Q: How does a small helical binder cover a site where aromatic and other nonpolar side chains lie among charged and hydrogen-bonding ones? That is the problem posed by 6,7-dimethyl-8-ribityllumazine synthase from Bacteroidota.

The target sequence is: MSEPGAFSVAGRKYDFDNAGRVVLLGAQWHDQIVSQLIADATRVLQGSGIEPEVMRVPGTFELPMATAMLLRENQEAVKQYGAQPIEGVICFGTVVKGGTPHFEYISSATAHSIADVAVQYTTPVMFGVLTTNTLEQAEDRTFGKHSKKGEELAVALLETMAFKRSLRSA

The 66-residue starting minibinder is: SKFSDYSDEDMLMFLKILKRFIEFAVETGEDKKYEYEILKDVEDDYDVEGNEEIKDIFEEAMELIK

Structure prediction before any mutation:
Amino acid sequence: MSEPGAFSVAGRKYDFDNAGRVVLLGAQWHDQIVSQLIADATRVLQGSGIEPEVMRVPGTFELPMATAMLLRENQEAVKQYGAQPIEGVICFGTVVKGGTPHFEYISSATAHSIADVAVQYTTPVMFGVLTTNTLEQAEDRTFGKHSKKGEELAVALLETMAFKRSLRSA
Amino acid sequence: SKFSDYSDEDMLMFLKILKRFIEFAVETGEDKKYEYEILKDVEDDYDVEGNEEIKDIFEEAMELIK
């Protein structure tokens, strides 16, 4: 089975076994949905030789701060003690409209904040927050026969990690 | 008590994120009550005057939410 992204960079296959860590950070709300997205992403990562670490936070609002704390603490540990670096993060969440427009900006604000965190720590961070009008829609996008969201997030993460590694070996 | 144990570094990052959420609420014209309550909790739990950078961003966030 081919590994996405890793094989497209400079014709070299990167050894992800000696790479850093990948963290899948999931909000606890709508746990069945978030857990399925995480399981799907995990399968893709495992197919590329990566065993991800799963961590949970209370809700979508907490994802940017949790990612920032995670990366900051890890990068200090790398500097001070030679710890294994985190090389990729996927944030997972589900926001279902409660009949008000408030939920719509939460997803966008979270996405921008996560992007800012990724830039600040120069670490690939994928935004995996589903935003739907109903719970059934979120279930369809997760458990539906055509659902590929968790897999697509893992592929995007692997491609971004491979890009970053190509800069070091160029 | 929620924020009383935050380091200055953590509080600064948190306020940058919260300010971003407020900016989106302002842009969309949506209710900012949730963010306001969080700012009040920060004010109650944390000495925002004790760090100039934190003070500046806290004041910017409060101005946006008015």

A: It has to bury the greasy surface while giving nearby polar groups a partner or access to water. In the starting model, the binder's first helix runs across target R72, M65, F61, H112 and Y105, and its second helix also meets F61 and Y105. Every structure and outcome here is computed, not measured. Each mutant is built on, and compared with, the best design so far, called the reference.

Q: Is it true that the binder swap M13I would leave binding unaffected?

A: Yes, predicted binding is essentially unaffected, and the reference stands. In the first helix, M13 rests against target M65 and A68. The shorter, branched isoleucine keeps only M65, which suggests that reaching A68 matters little.

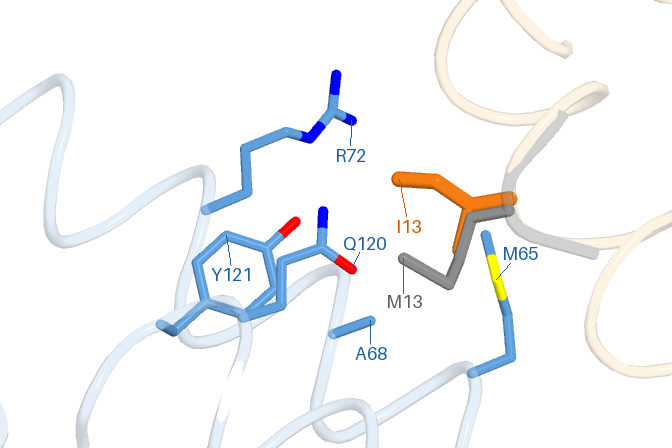
M13I is shown near target M65, A68, Q120 and Y121, with the old side chain gray, the new one orange and target residues blue. Here and below, any dashes link polar atoms that lie close in one sampled model; the text goes by what most predictions agree on, which may be fewer bonds.

Q: What verdict would you give S7D?

A: Favourable; modelled binding goes up, and this mutant becomes the reference. The loop serine has no steady partner, whereas aspartate forms a salt bridge with target R72. Binder Y6 also settles against target M65, so the gain may reflect both charge pairing and a better-seated loop.

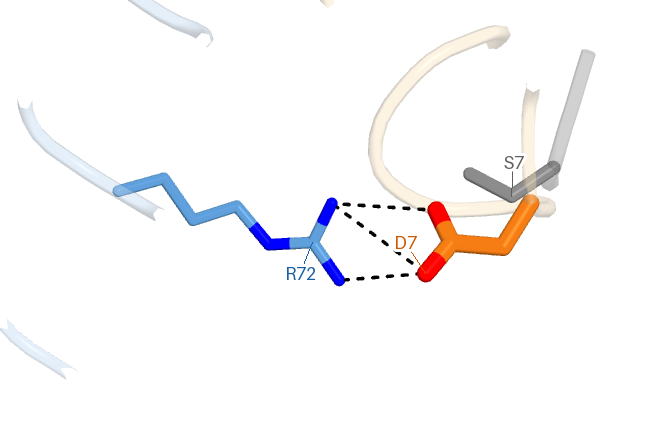
S7D is shown with target R72.

Q: Would you keep the T28H mutant or drop it?

A: Drop it; predicted binding suffers. T28, in the first helix, grazes target E104 and Y105, while histidine brushes only Y105. Binder E30 also loses a hydrogen bond to the backbone of target E104, though that need not be the cause.

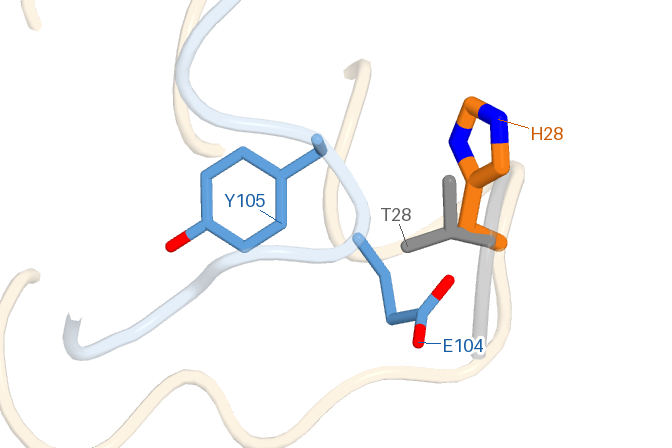
T28H is shown with target E104 and Y105.

Q: Does K2R make the binder bind better?

A: No, computed binding stays about the same, so the reference is unchanged. The loop lysine has no lasting contact, and arginine only skims target E62. The same hydrogen bond from binder E30 disappears here without evident cost, so its loss alone seems a poor explanation for T28H.

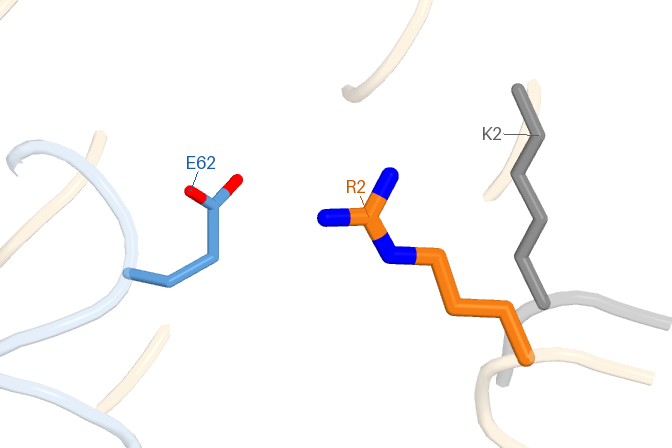
K2R is shown with target E62.

Q: How should Y34T be ranked against the reference?

A: Far below it in predicted binding. Y34, in the second helix, lies against target F61 and H102, and with threonine the binder cannot be placed reliably on the target. A small side chain probably cannot cover the surface that the ring does.

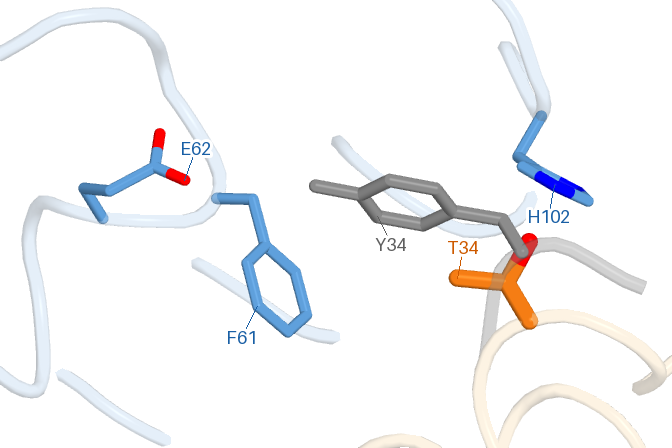
Y34T is shown with target F61, E62 and H102.

Q: Is it true that R20Q would leave binding unaffected?

A: Yes, the prediction is essentially unchanged, and the swap is not carried forward. R20, in the first helix, hydrogen-bonds to target H112. Glutamine leans on H112 instead and hydrogen-bonds to target D116 and S113, including the serine's backbone. New polar contacts need not bring a net gain, since those groups must give up water to form them.

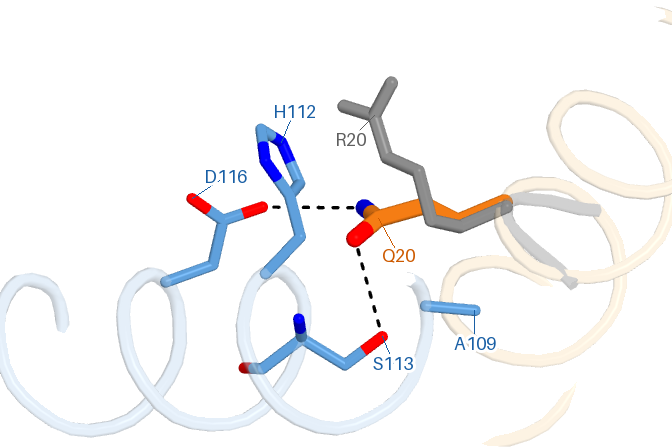
R20Q is shown with target H112, S113 and D116.

Q: What is your verdict on I17R+L18V+Y34R?

A: Strongly unfavourable; predicted binding falls sharply. In the reference, binder I17 nestles against target P64, M65 and S113, L18 against target F61, and Y34 against target F61 and H102. The mutant has no dependable bound arrangement. Putting charges into this largely nonpolar patch is a plausible cause, but the swaps cannot be judged separately.

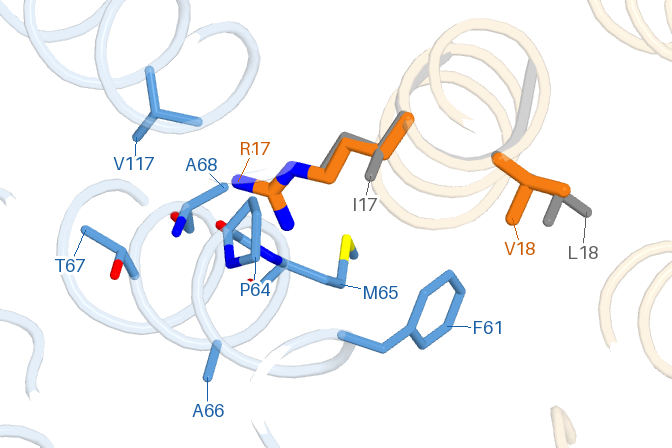
I17R and L18V are shown near target F61, P64 and M65, with the mutant laid onto the earlier design's pose.

Q: Would you keep R20N or drop it?

A: Keep it; modelled binding improves greatly, making this the new reference. Where arginine hydrogen-bonds to target H112, asparagine sits against that ring and hydrogen-bonds to target S113 and D116. Glutamine reaches the same partners without a gain, so the contacts alone don't explain the difference. Perhaps the shorter amide fits with less strain or gives up less freedom of motion.

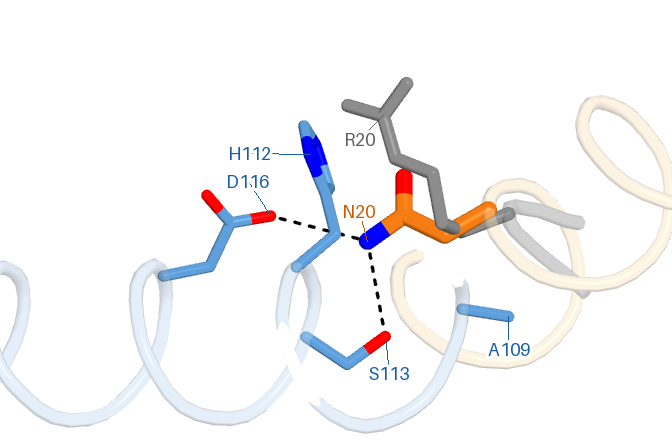
R20N is shown with target H112, S113 and D116.

Q: Does M13N improve binding?

A: No, it is expected to stay about the same, and the reference holds. M13 now touches target M65, A68 and Q120. Asparagine keeps M65 and hydrogen-bonds to target Q120 and Y121. Meanwhile binder N20 gains hydrogen bonds to target H112 and the A109 backbone but loses its bond to D116. These exchanges appear to balance.

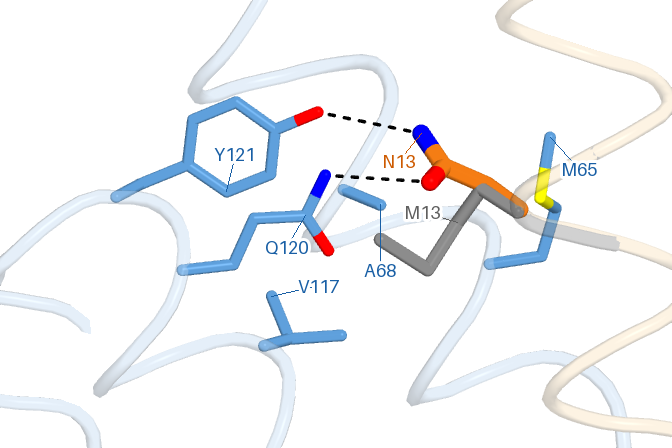
M13N is shown with target M65, A68, Q120 and Y121.

Q: Where does K2R+M13N+Y34F rank against the reference?

A: Above it in predicted binding, and all three swaps enter the new reference. R2 lightly touches target F61, where lysine has no steady contact. N13 again hydrogen-bonds to target Q120 and Y121, with the same rearrangement at binder N20. F34 keeps tyrosine's contacts with target F61 and H102, so the hydroxyl looks dispensable. K2R and M13N are each neutral alone, but Y34F is not isolated, so no single swap can take the credit.

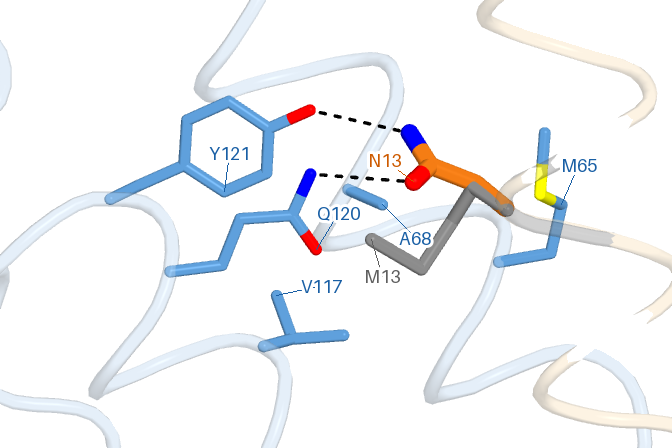
M13N, from the combined mutant, is shown with target M65, A68, Q120 and Y121.

Q: Is it true that F21R would make no difference to binding?

A: No, predicted binding drops steeply. F21, in the first helix, fits against target F61, A109 and T110, and with arginine no convincing complex emerges. The swap probably removes close aromatic packing while burying a charge with nothing to offset it.

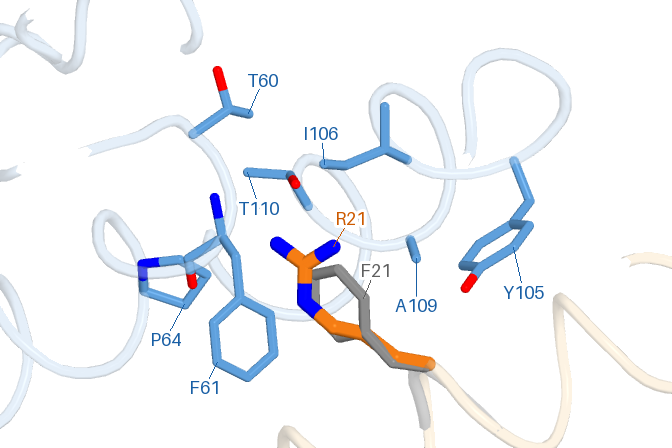
F21R is shown near target F61, A109 and T110, with the mutant laid onto the earlier design's pose.

Q: What verdict does R2F+D7E+E30Y get?

A: Very unfavourable; computed binding is far weaker. All three positions lie in binder loops. In the reference, R2 grazes target F61, D7 pairs with target R72, and E30 lies against target Y105 and the like-charged E104. The mutant's placement is too uncertain to read new contacts, and which swap does the damage is unresolved.

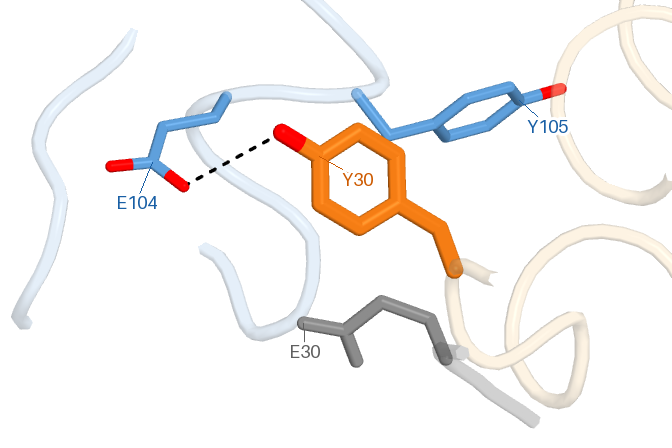
E30Y is shown with target E104 and Y105.

Q: Would you keep or drop D7W?

A: Drop it; predicted binding suffers badly. Tryptophan cannot replace aspartate's salt bridge to target R72, and the model finds no trustworthy fit. The starting serine also lacks that bridge, so the bulky ring may add a problem of its own, such as disturbing the loop.

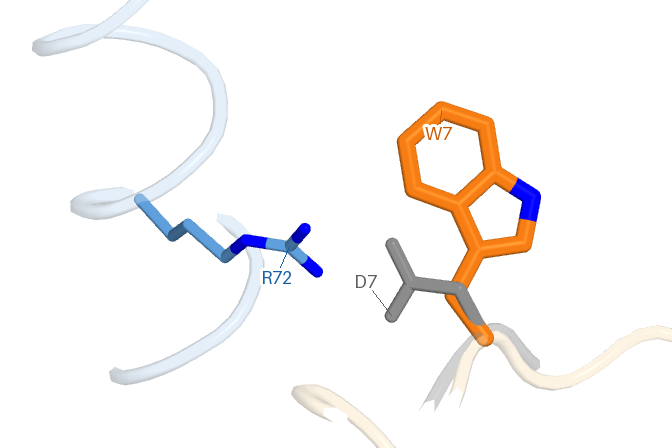
D7W is shown near target R72, with the mutant laid onto the earlier design's pose.

Q: Does F34W make binding stronger?

A: No, modelled binding is about the same, and F34 stays. Tryptophan keeps the contact with target F61 but loses H102. Taken with tyrosine, phenylalanine and threonine, this suggests that an aromatic ring against F61 matters more than which ring it is.

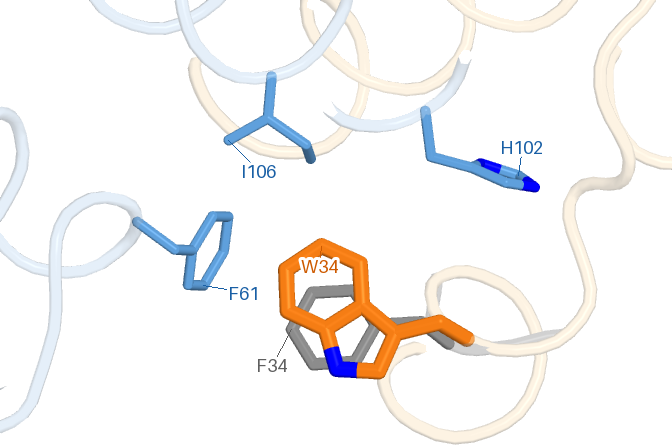
F34W is shown with target F61, H102 and I106.

Q: How does E30Q rank?

A: Level with the reference in predicted binding, so E30 remains. Glutamine preserves the contacts with target E104 and Y105 while removing the negative charge beside E104. That repulsion seems to cost little, possibly because water screens it.

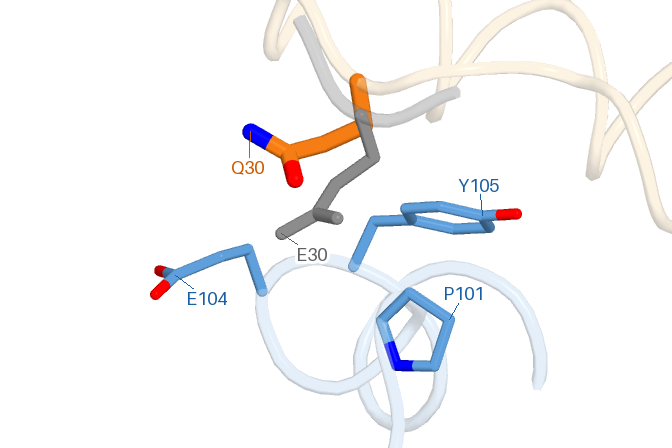
E30Q is shown with target P101, E104 and Y105.

Q: Is it true that N13L would leave binding unaffected?

A: No, binding is predicted to drop, and N13 stays. Leucine still touches target M65 but cannot hydrogen-bond to target Q120 and Y121. That loss is unlikely to be the whole story, since methionine matches both asparagine and isoleucine in earlier backgrounds. Leucine's shape or the surrounding swaps may also matter.

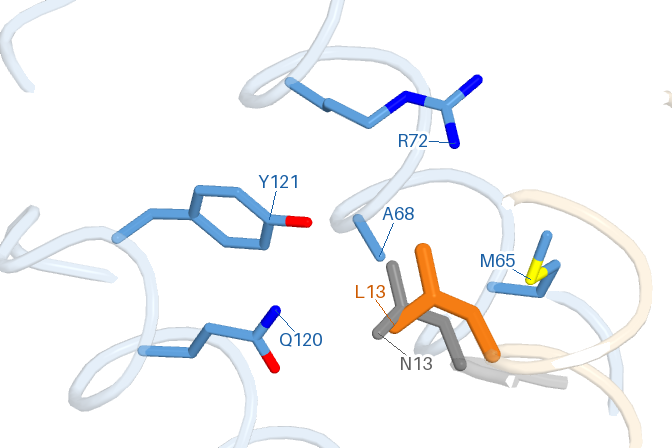
N13L is shown with target M65, Q120 and Y121.

Q: Which design comes out best overall?

A: The one carrying K2R+S7D+M13N+R20N+Y34F. Its predicted binding is far better than the starting design's, and its interface is modelled with confidence.

Its sequence is: SRFSDYDDEDMLNFLKILKNFIEFAVETGEDKKFEYEILKDVEDDYDVEGNEEIKDIFEEAMELIK

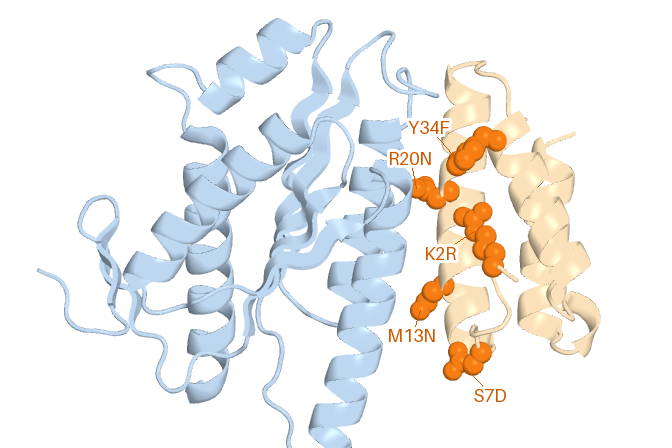
The whole final complex is shown with the target pale blue, the binder pale orange and the side chains that differ from the start as orange spheres.

Q: What does this target want from a binder?

A: The predictions favour a nonpolar core. Binder F14, I17, L18, F21, F34 and I38 cover the patch around target F61, P64 and M65, while binder F24 and A25 meet target Y105. Of these, only positions 21 and 34 are probed by single swaps: phenylalanine is much preferred to arginine at 21, and 34 accepts different aromatic rings.

Around that core, they favour well-fitted polar groups. Aspartate at binder position 7 joins E9 and D10 in pairing with target R72. Asparagine at 20, facing target H112 and S113, gives the clearest single gain, which glutamine does not reproduce. Position 13 is more permissive, with asparagine reaching target Q120 and Y121, and neutralising binder E30 brings no evident benefit.

They argue against arginine in the core, threonine in place of the ring at 34, tryptophan at 7 and, less strongly, histidine at 28 or leucine at 13.